A phenylalanine on a β-strand was the landmark of this site on thiamine diphosphokinase from Streptococcus. A 69-residue minibinder was modelled against that strand and a neighbouring helix.

Target sequence: MAIKEVLERWPQAEIRIFGAFGGRLDHHLASVFLPSDPEIAPFMSQLYLMDKQNYLCYRPAGHHTILPIAGYTYVAFMPVEGASIQIEGAKYPLNQTNYFKKAIYGSNEFINQPITLTIDRGYALIVYSKDGK

Starting binder: SPMIEIPPNKGYTEEQIEKIAEEYKDHFPNEEAKEFFKEALREGHRVALYGRIVLQVPPPGDEDAAANN

Predicted structure:
Amino acid sequence: MAIKEVLERWPQAEIRIFGAFGGRLDHHLASVFLPSDPEIAPFMSQLYLMDKQNYLCYRPAGHHTILPIAGYTYVAFMPVEGASIQIEGAKYPLNQTNYFKKAIYGSNEFINQPITLTIDRGYALIVYSKDGK
Amino acid sequence: SPMIEIPPNKGYTEEQIEKIAEEYKDHFPNEEAKEFFKEALREGHRVALYGRIVLQVPPPGDEDAAANN
């Protein structure tokens, strides 16, 4: 609701959202999957959900260059809406020969180069994270 | 719940920012969200509160969202 109101008023706004990861799990999941709402989907690359350890953003179907963000050690890629993804240039690449290995969907890392992410449909979550030590 | 908007103002002093954050303290799920809120005010961004969610939006008429060279 509030996000739709902001986008109606400022349709090109980049929106950074804090506090979406607290409380009930069903509220967390609703926030994480915001781009599944067809009114929000066109704006998914403008949305960022953040807390101290996590930086979540979104990419629709297509070919994307994913850059490291200073201070974040890990990156994870989660396909949504039946998406299949290909990951190139990461510590743990994902292609047709290793698809469905669980370790590949999370705890990936940059190796001093950009990651190429290919998404065939729907969208993907991109989660940058760091240890809270 | 209604959305509460805090006007952008690059001239907020630290005392003003602390006072605003205290006024809306019940909207922060944790200290991290409060610190995010205060930093967004320091940077002159528009900030909105909705329940326990903090939104940071560029000021009206701001072209900062466009990529700079």

That landmark was the target's Phe18, whose backbone hydrogen-bonded with binder Val54. Structures and outcomes were all computed, not measured, with each effect judged by comparing predicted interfaces.

## Variant 1: Glu5 and Phe36

With glycine in place of Glu5 and tyrosine in place of Phe36, the binder underperformed the starting design in silico. Glu5, on its first strand, had formed a salt bridge with target Arg9, while Phe36, on its second helix, had rested against target Arg16 and Phe18. No reliable binding arrangement emerged, so the lost charge and added hydroxyl were both suspects.

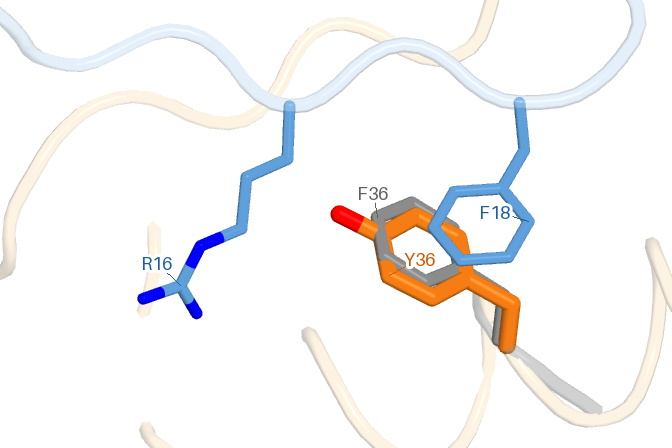
Tyrosine in place of Phe36, overlaid on the earlier pose near Arg16 and Phe18, with the old side chain gray, the new orange and target residues blue. Here and below, any dashes link polar atoms that lie close in one sampled model; the text counts only contacts that most of the models share.

## Variant 2: Glu5 and Ile53

Glutamine in place of Glu5, with leucine in place of Ile53, underperformed in silico, leaving the binder's placement uncertain. Glutamine could not form the salt bridge. Third-strand Ile53 had only grazed target Ile17, Phe18 and Gly19, though leucine generally suits strands less well.

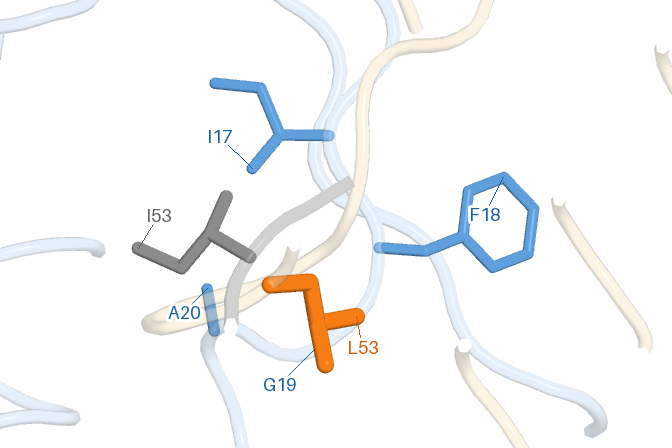
Leucine in place of Ile53, overlaid on the earlier pose near target Ile17, Phe18 and Gly19.

## Variant 3: Glu5 and Arg46

Threonine in place of Glu5 and glutamine in place of Arg46 also underperformed, with no dependable docking. Second-strand Arg46 had lain against target Trp10. Arginine suits aromatic faces, so losing it may have compounded the loss of the salt bridge.

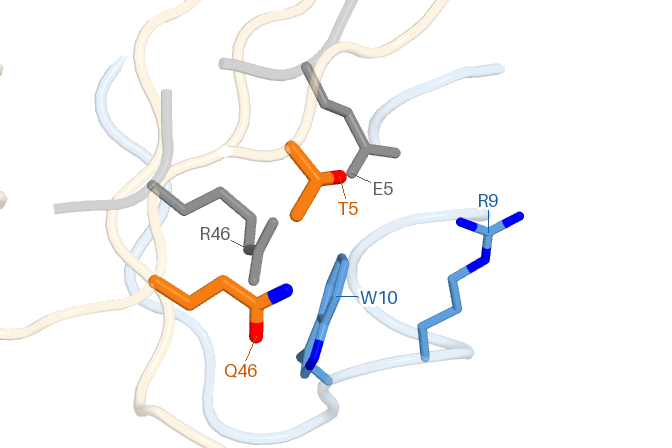
Threonine in place of Glu5 and glutamine in place of Arg46, with target Arg9 and Trp10.

## Variant 4: Ile53, Gln56 and Asn68

This variant put methionine in place of Ile53, glycine in place of Gln56 and serine in place of Asn68, and underperformed in silico. Third-strand Gln56 had leaned on target Arg16 and paired with its backbone, whereas Asn68, in the tail, had no lasting contact. Flexible glycine may have loosened the strand, but the complex was too uncertain to tell.

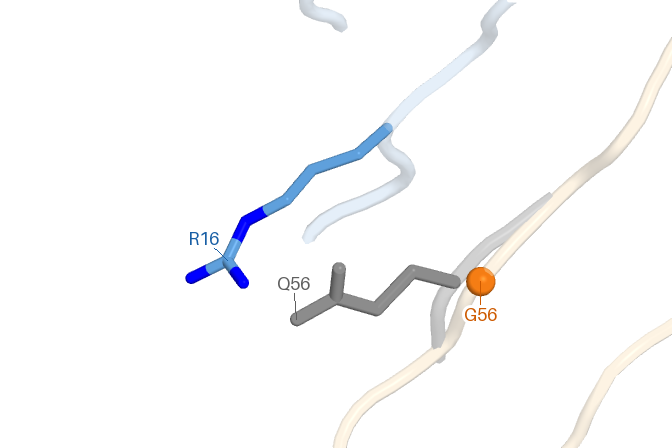
Glycine in place of Gln56, beside target Arg16.

## Variant 5: Met3 and Phe36

Arginine in place of Met3, together with isoleucine in place of Phe36, underperformed and gave no trustworthy complex. Met3, in the opening loop, had touched Ala2, Glu5 and Val6 of the target helix. Either a charge beside that partly nonpolar patch or the missing ring at 36 could have been responsible.

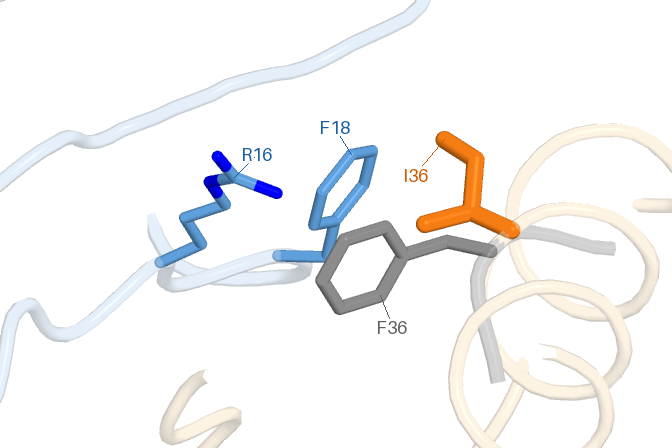
Isoleucine in place of Phe36, overlaid on the earlier pose near target Arg16 and Phe18.

## Variant 6: Glu32 and Gln56

The binder again underperformed with serine in place of Glu32 and histidine in place of Gln56. Glu32, on the second helix, had touched target Lys52 and hydrogen-bonded to its backbone. Without a credible placement, the contacts offered no explanation.

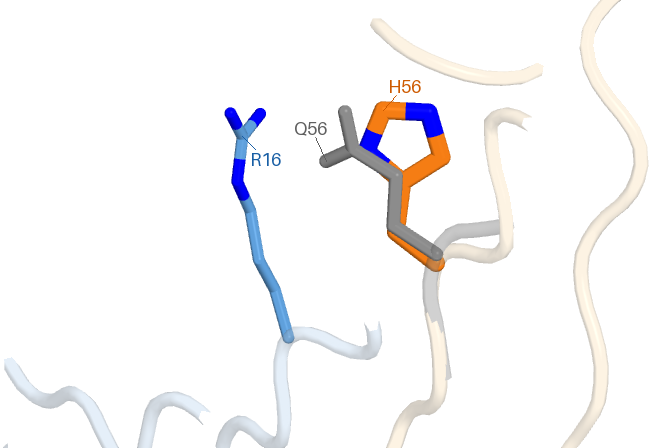
Histidine in place of Gln56, beside target Arg16.

## Variant 7: Leu55, Gln56 and Pro60

Phenylalanine in place of Leu55, leucine in place of Gln56 and arginine in place of Pro60 roughly matched the running best, still the starting design. Third-strand position 55 traded target Ile17 for Ala2, Ile3, Val6 and Ile15. Leu56 still touched target Arg16 but lost the backbone bond, and loop residue Arg60 found no steady partner. Gains and losses may have cancelled.

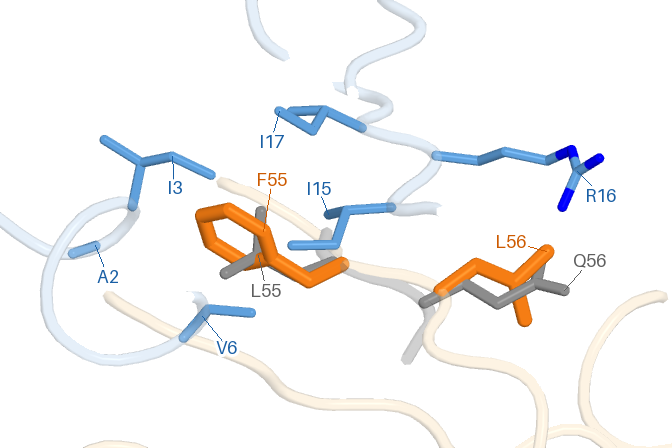
Phenylalanine in place of Leu55 and leucine in place of Gln56, with target Val6, Ile15, Arg16 and Ile17.

## Variant 8: His45 and Pro58

With tryptophan in place of His45 and valine in place of Pro58, the binder outperformed the running best in silico by a wide margin, and both mutations were carried forward. Third-strand Pro58 had only brushed target Glu14; valine hydrogen-bonded to that residue's backbone and nestled against Arg16. Proline lacks a backbone NH, so replacing it plausibly extended the strand pairing.

Loop residue Trp45 merely skimmed target Arg16, where histidine had made no stable contact, though its contribution was not isolated. Binder Phe36 also gained contact with target Ile17 and Met50.

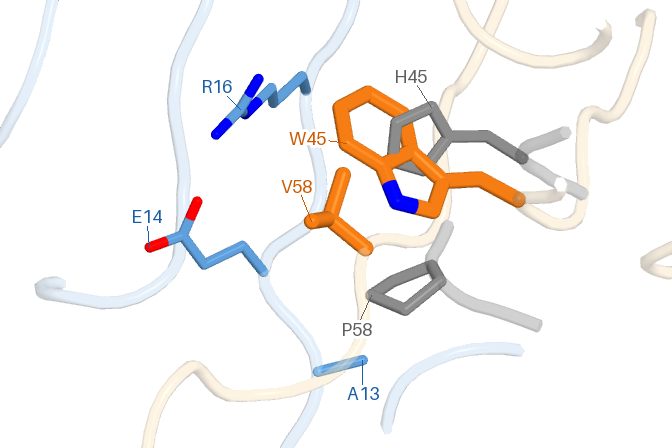
Valine in place of Pro58 and tryptophan in place of His45, with target Glu14 and Arg16.

## Variant 9: Glu32, Phe36 and Arg52

Methionine in place of Glu32, valine in place of Phe36 and isoleucine in place of Arg52 underperformed badly, with no convincing docking. Glu32 had by then been salt-bridged to target Lys52, and loop residue Arg52 had grazed target Phe18 and Gly19. Valine was probably too small to cover Phe36's broad patch.

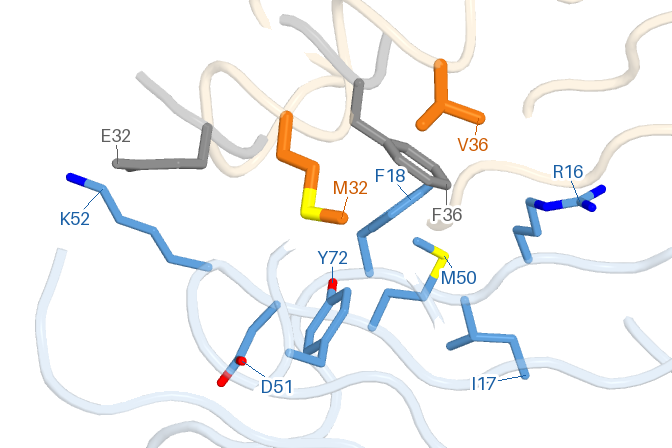
Methionine in place of Glu32 and valine in place of Phe36, with target Arg16, Phe18, Met50 and Lys52.

## Variant 10: Ser1, Ala48 and Leu55

Aspartate in place of Ser1, leucine in place of Ala48 and isoleucine in place of Leu55 outperformed the running best in silico, and all were kept. On the second strand, Leu48 reached target Val6 and Trp10, which alanine had not. Ile55 settled against target Ile17, which Leu55 had by then touched only lightly, while the N-terminal residue stayed uninvolved. Fuller hydrophobic packing was the likely reason, and the gain came despite Glu32 losing its salt bridge.

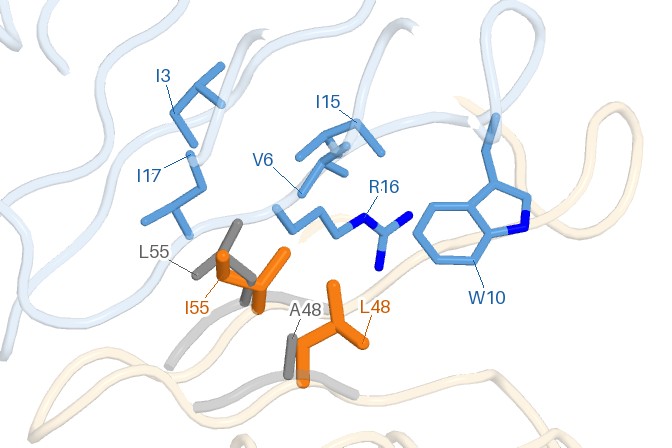
Isoleucine in place of Leu55 and leucine in place of Ala48, with target Val6, Trp10 and Ile17.

## Variant 11: Glu32 and Glu63

Lysine in place of Glu32 and aspartate in place of Glu63 performed on a par with the running best. Lys32 retained contact with target Phe18 and Lys52 but approached the like charge of Lys130. In the tail, Asp63 escaped a similar encounter with target Glu14. These charges either mattered little or offset each other.

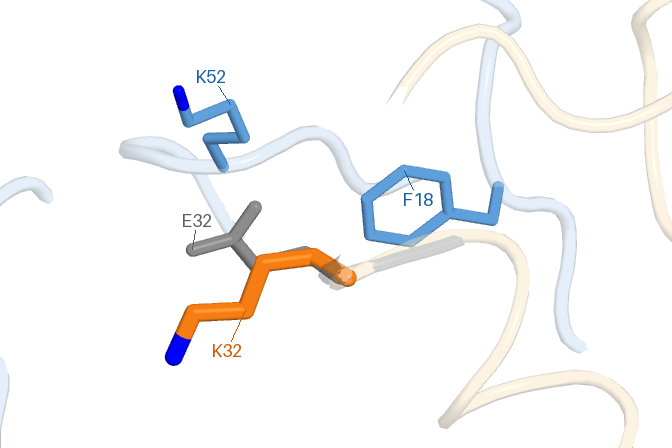
Lysine in place of Glu32, with target Phe18 and Lys52.

## Variant 12: Phe36 and Ile53

Given methionine in place of Phe36 and valine in place of Ile53, the binder underperformed in silico. Met36 kept target Phe18 and Met50 but exchanged Arg16 for Asp51, while Val53 remained peripheral. Binder Glu32 and Ala33 both lost Phe18, suggesting that a flexible chain seated the helix less well than the ring had.

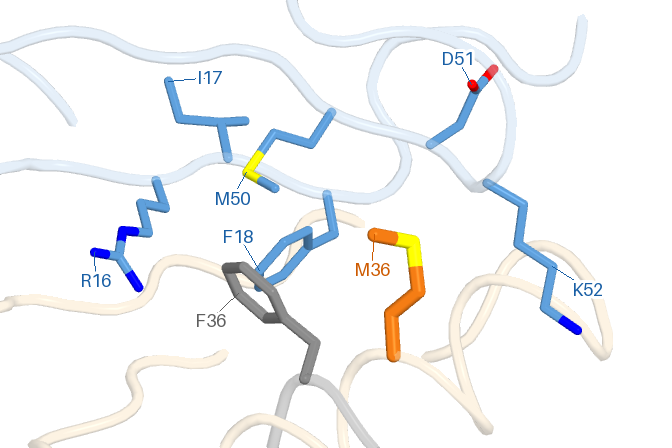
Methionine in place of Phe36, with target Arg16, Phe18, Met50 and Asp51.

## Variant 13: Leu48, Tyr50 and Val57

Tryptophan in place of Leu48, phenylalanine in place of Tyr50 and tyrosine in place of Val57 underperformed severely, and no reliable complex formed in the model. Second-strand Tyr50 had contacted target Ala2, and third-strand Val57 had fitted against target Trp10 and Ile15. Larger rings at 48 and 57 may have overcrowded the space around Trp10.

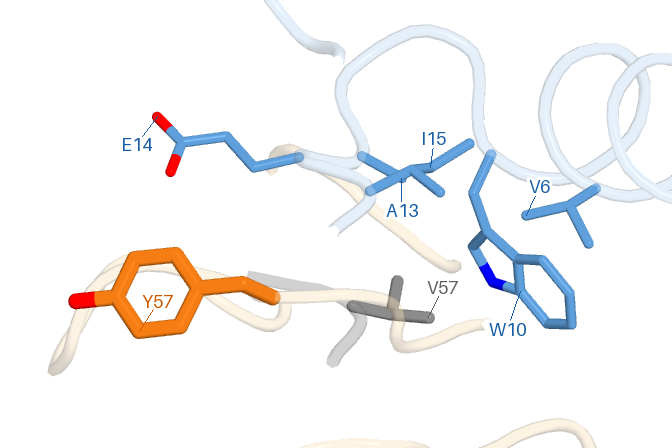
Tyrosine in place of Val57, with target Val6, Trp10 and Ile15.

## Variant 14: Glu32, Glu39 and Asn68

Alanine in place of Glu32, isoleucine in place of Glu39 and aspartate in place of Asn68 left performance essentially unchanged. Even alanine touched target Phe18 and Lys52, suggesting that position 32 needed neither length nor charge. Second-helix position 39 and tail position 68 had no persistent contacts before or after.

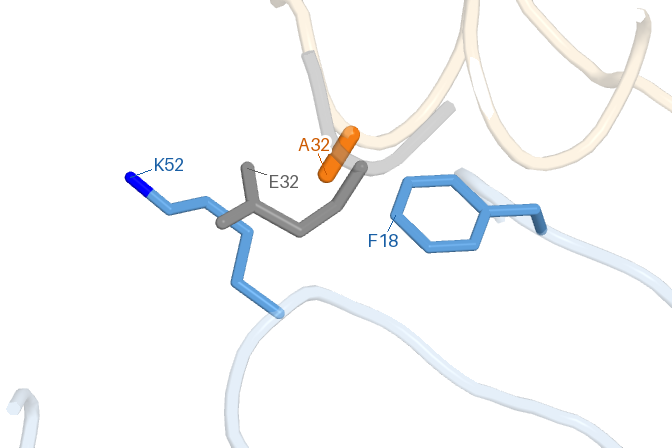
Alanine in place of Glu32, with target Phe18 and Lys52.

## Variant 15: Glu32, Phe36 and Val54

A variant with aspartate in place of Glu32, glutamine in place of Phe36 and isoleucine in place of Val54 greatly underperformed in silico. The binder shifted: Asp32 left target Phe18, Gln36 lost Arg16 and Met50, and both met Asp51. Third-strand Ile54 kept its backbone bond to Phe18 and added packing there. Polar glutamine was probably a poor substitute for the aromatic ring.

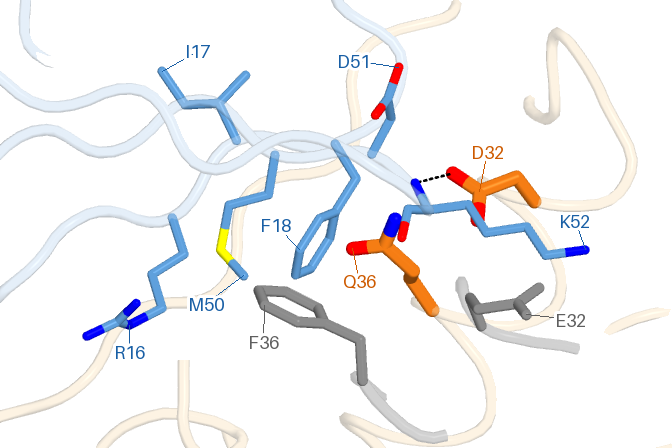
Glutamine in place of Phe36 and aspartate in place of Glu32, with target Phe18, Met50, Asp51 and Lys52.

## Variant 16: Glu32, Pro60 and Asn68

Tyrosine in place of Glu32, threonine in place of Pro60 and glutamine in place of Asn68 came out about level with the running best. Tyr32 preserved the contacts with target Phe18 and Lys52. Where proline had touched target Gln12, Thr60 hydrogen-bonded to its backbone and met Ala13 and Glu14, without evident benefit. Gln68 stayed disengaged.

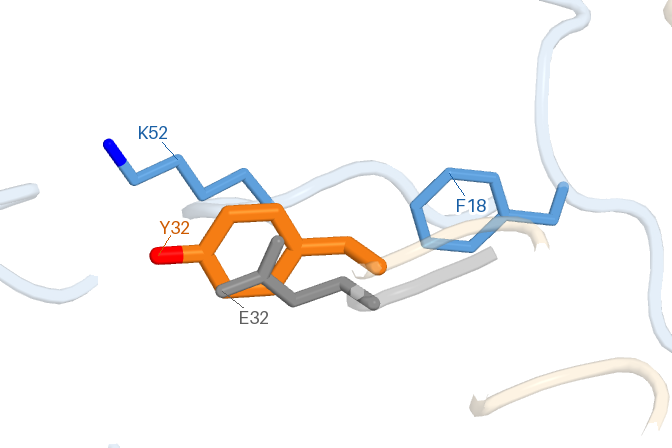
Tyrosine in place of Glu32, with target Phe18 and Lys52.

## What the target favored

The best design was variant 10, carrying Asp1, Trp45, Leu48, Ile55 and Val58. It far outperformed the start in silico, with a confidently predicted interface.

Final binder: DPMIEIPPNKGYTEEQIEKIAEEYKDHFPNEEAKEFFKEALREGWRVLLYGRIVIQVVPPGDEDAAANN

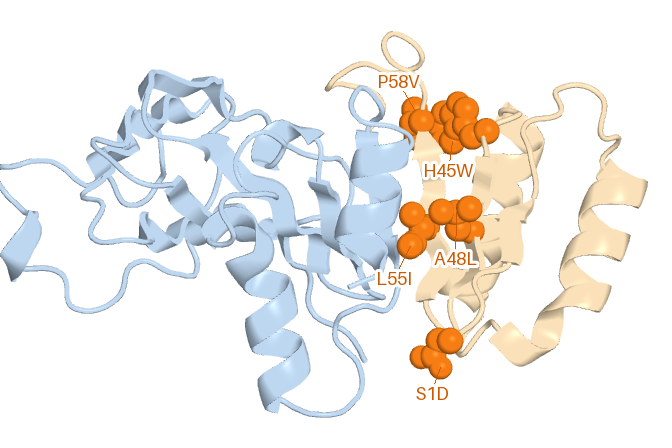
The final complex, with the target pale blue, the binder pale orange and side chains that differ from the start as orange spheres.

The predictions favored a binder strand pairing through positions 54, 56 and 58 with the backbones of target Phe18, Arg16 and Glu14, with valine rather than proline at 58. They also favored medium-sized aliphatic side chains: Leu48 against target Val6 and Trp10, Ile55 against Ile17, and Val57 against Trp10 and Ile15.

Binder Phe36 appeared worth keeping over target Arg16, Phe18 and Met50, as did Glu5 opposite Arg9. Every variant replacing either underperformed, although each carried other mutations, as did those altering Ile53. Position 32 accepted lysine, alanine or tyrosine, and the tail seemed permissive. With the same caution about combined mutations, the predictions argued against glycine in the pairing strand, bulky rings at both 48 and 57, and anything tried other than phenylalanine at 36.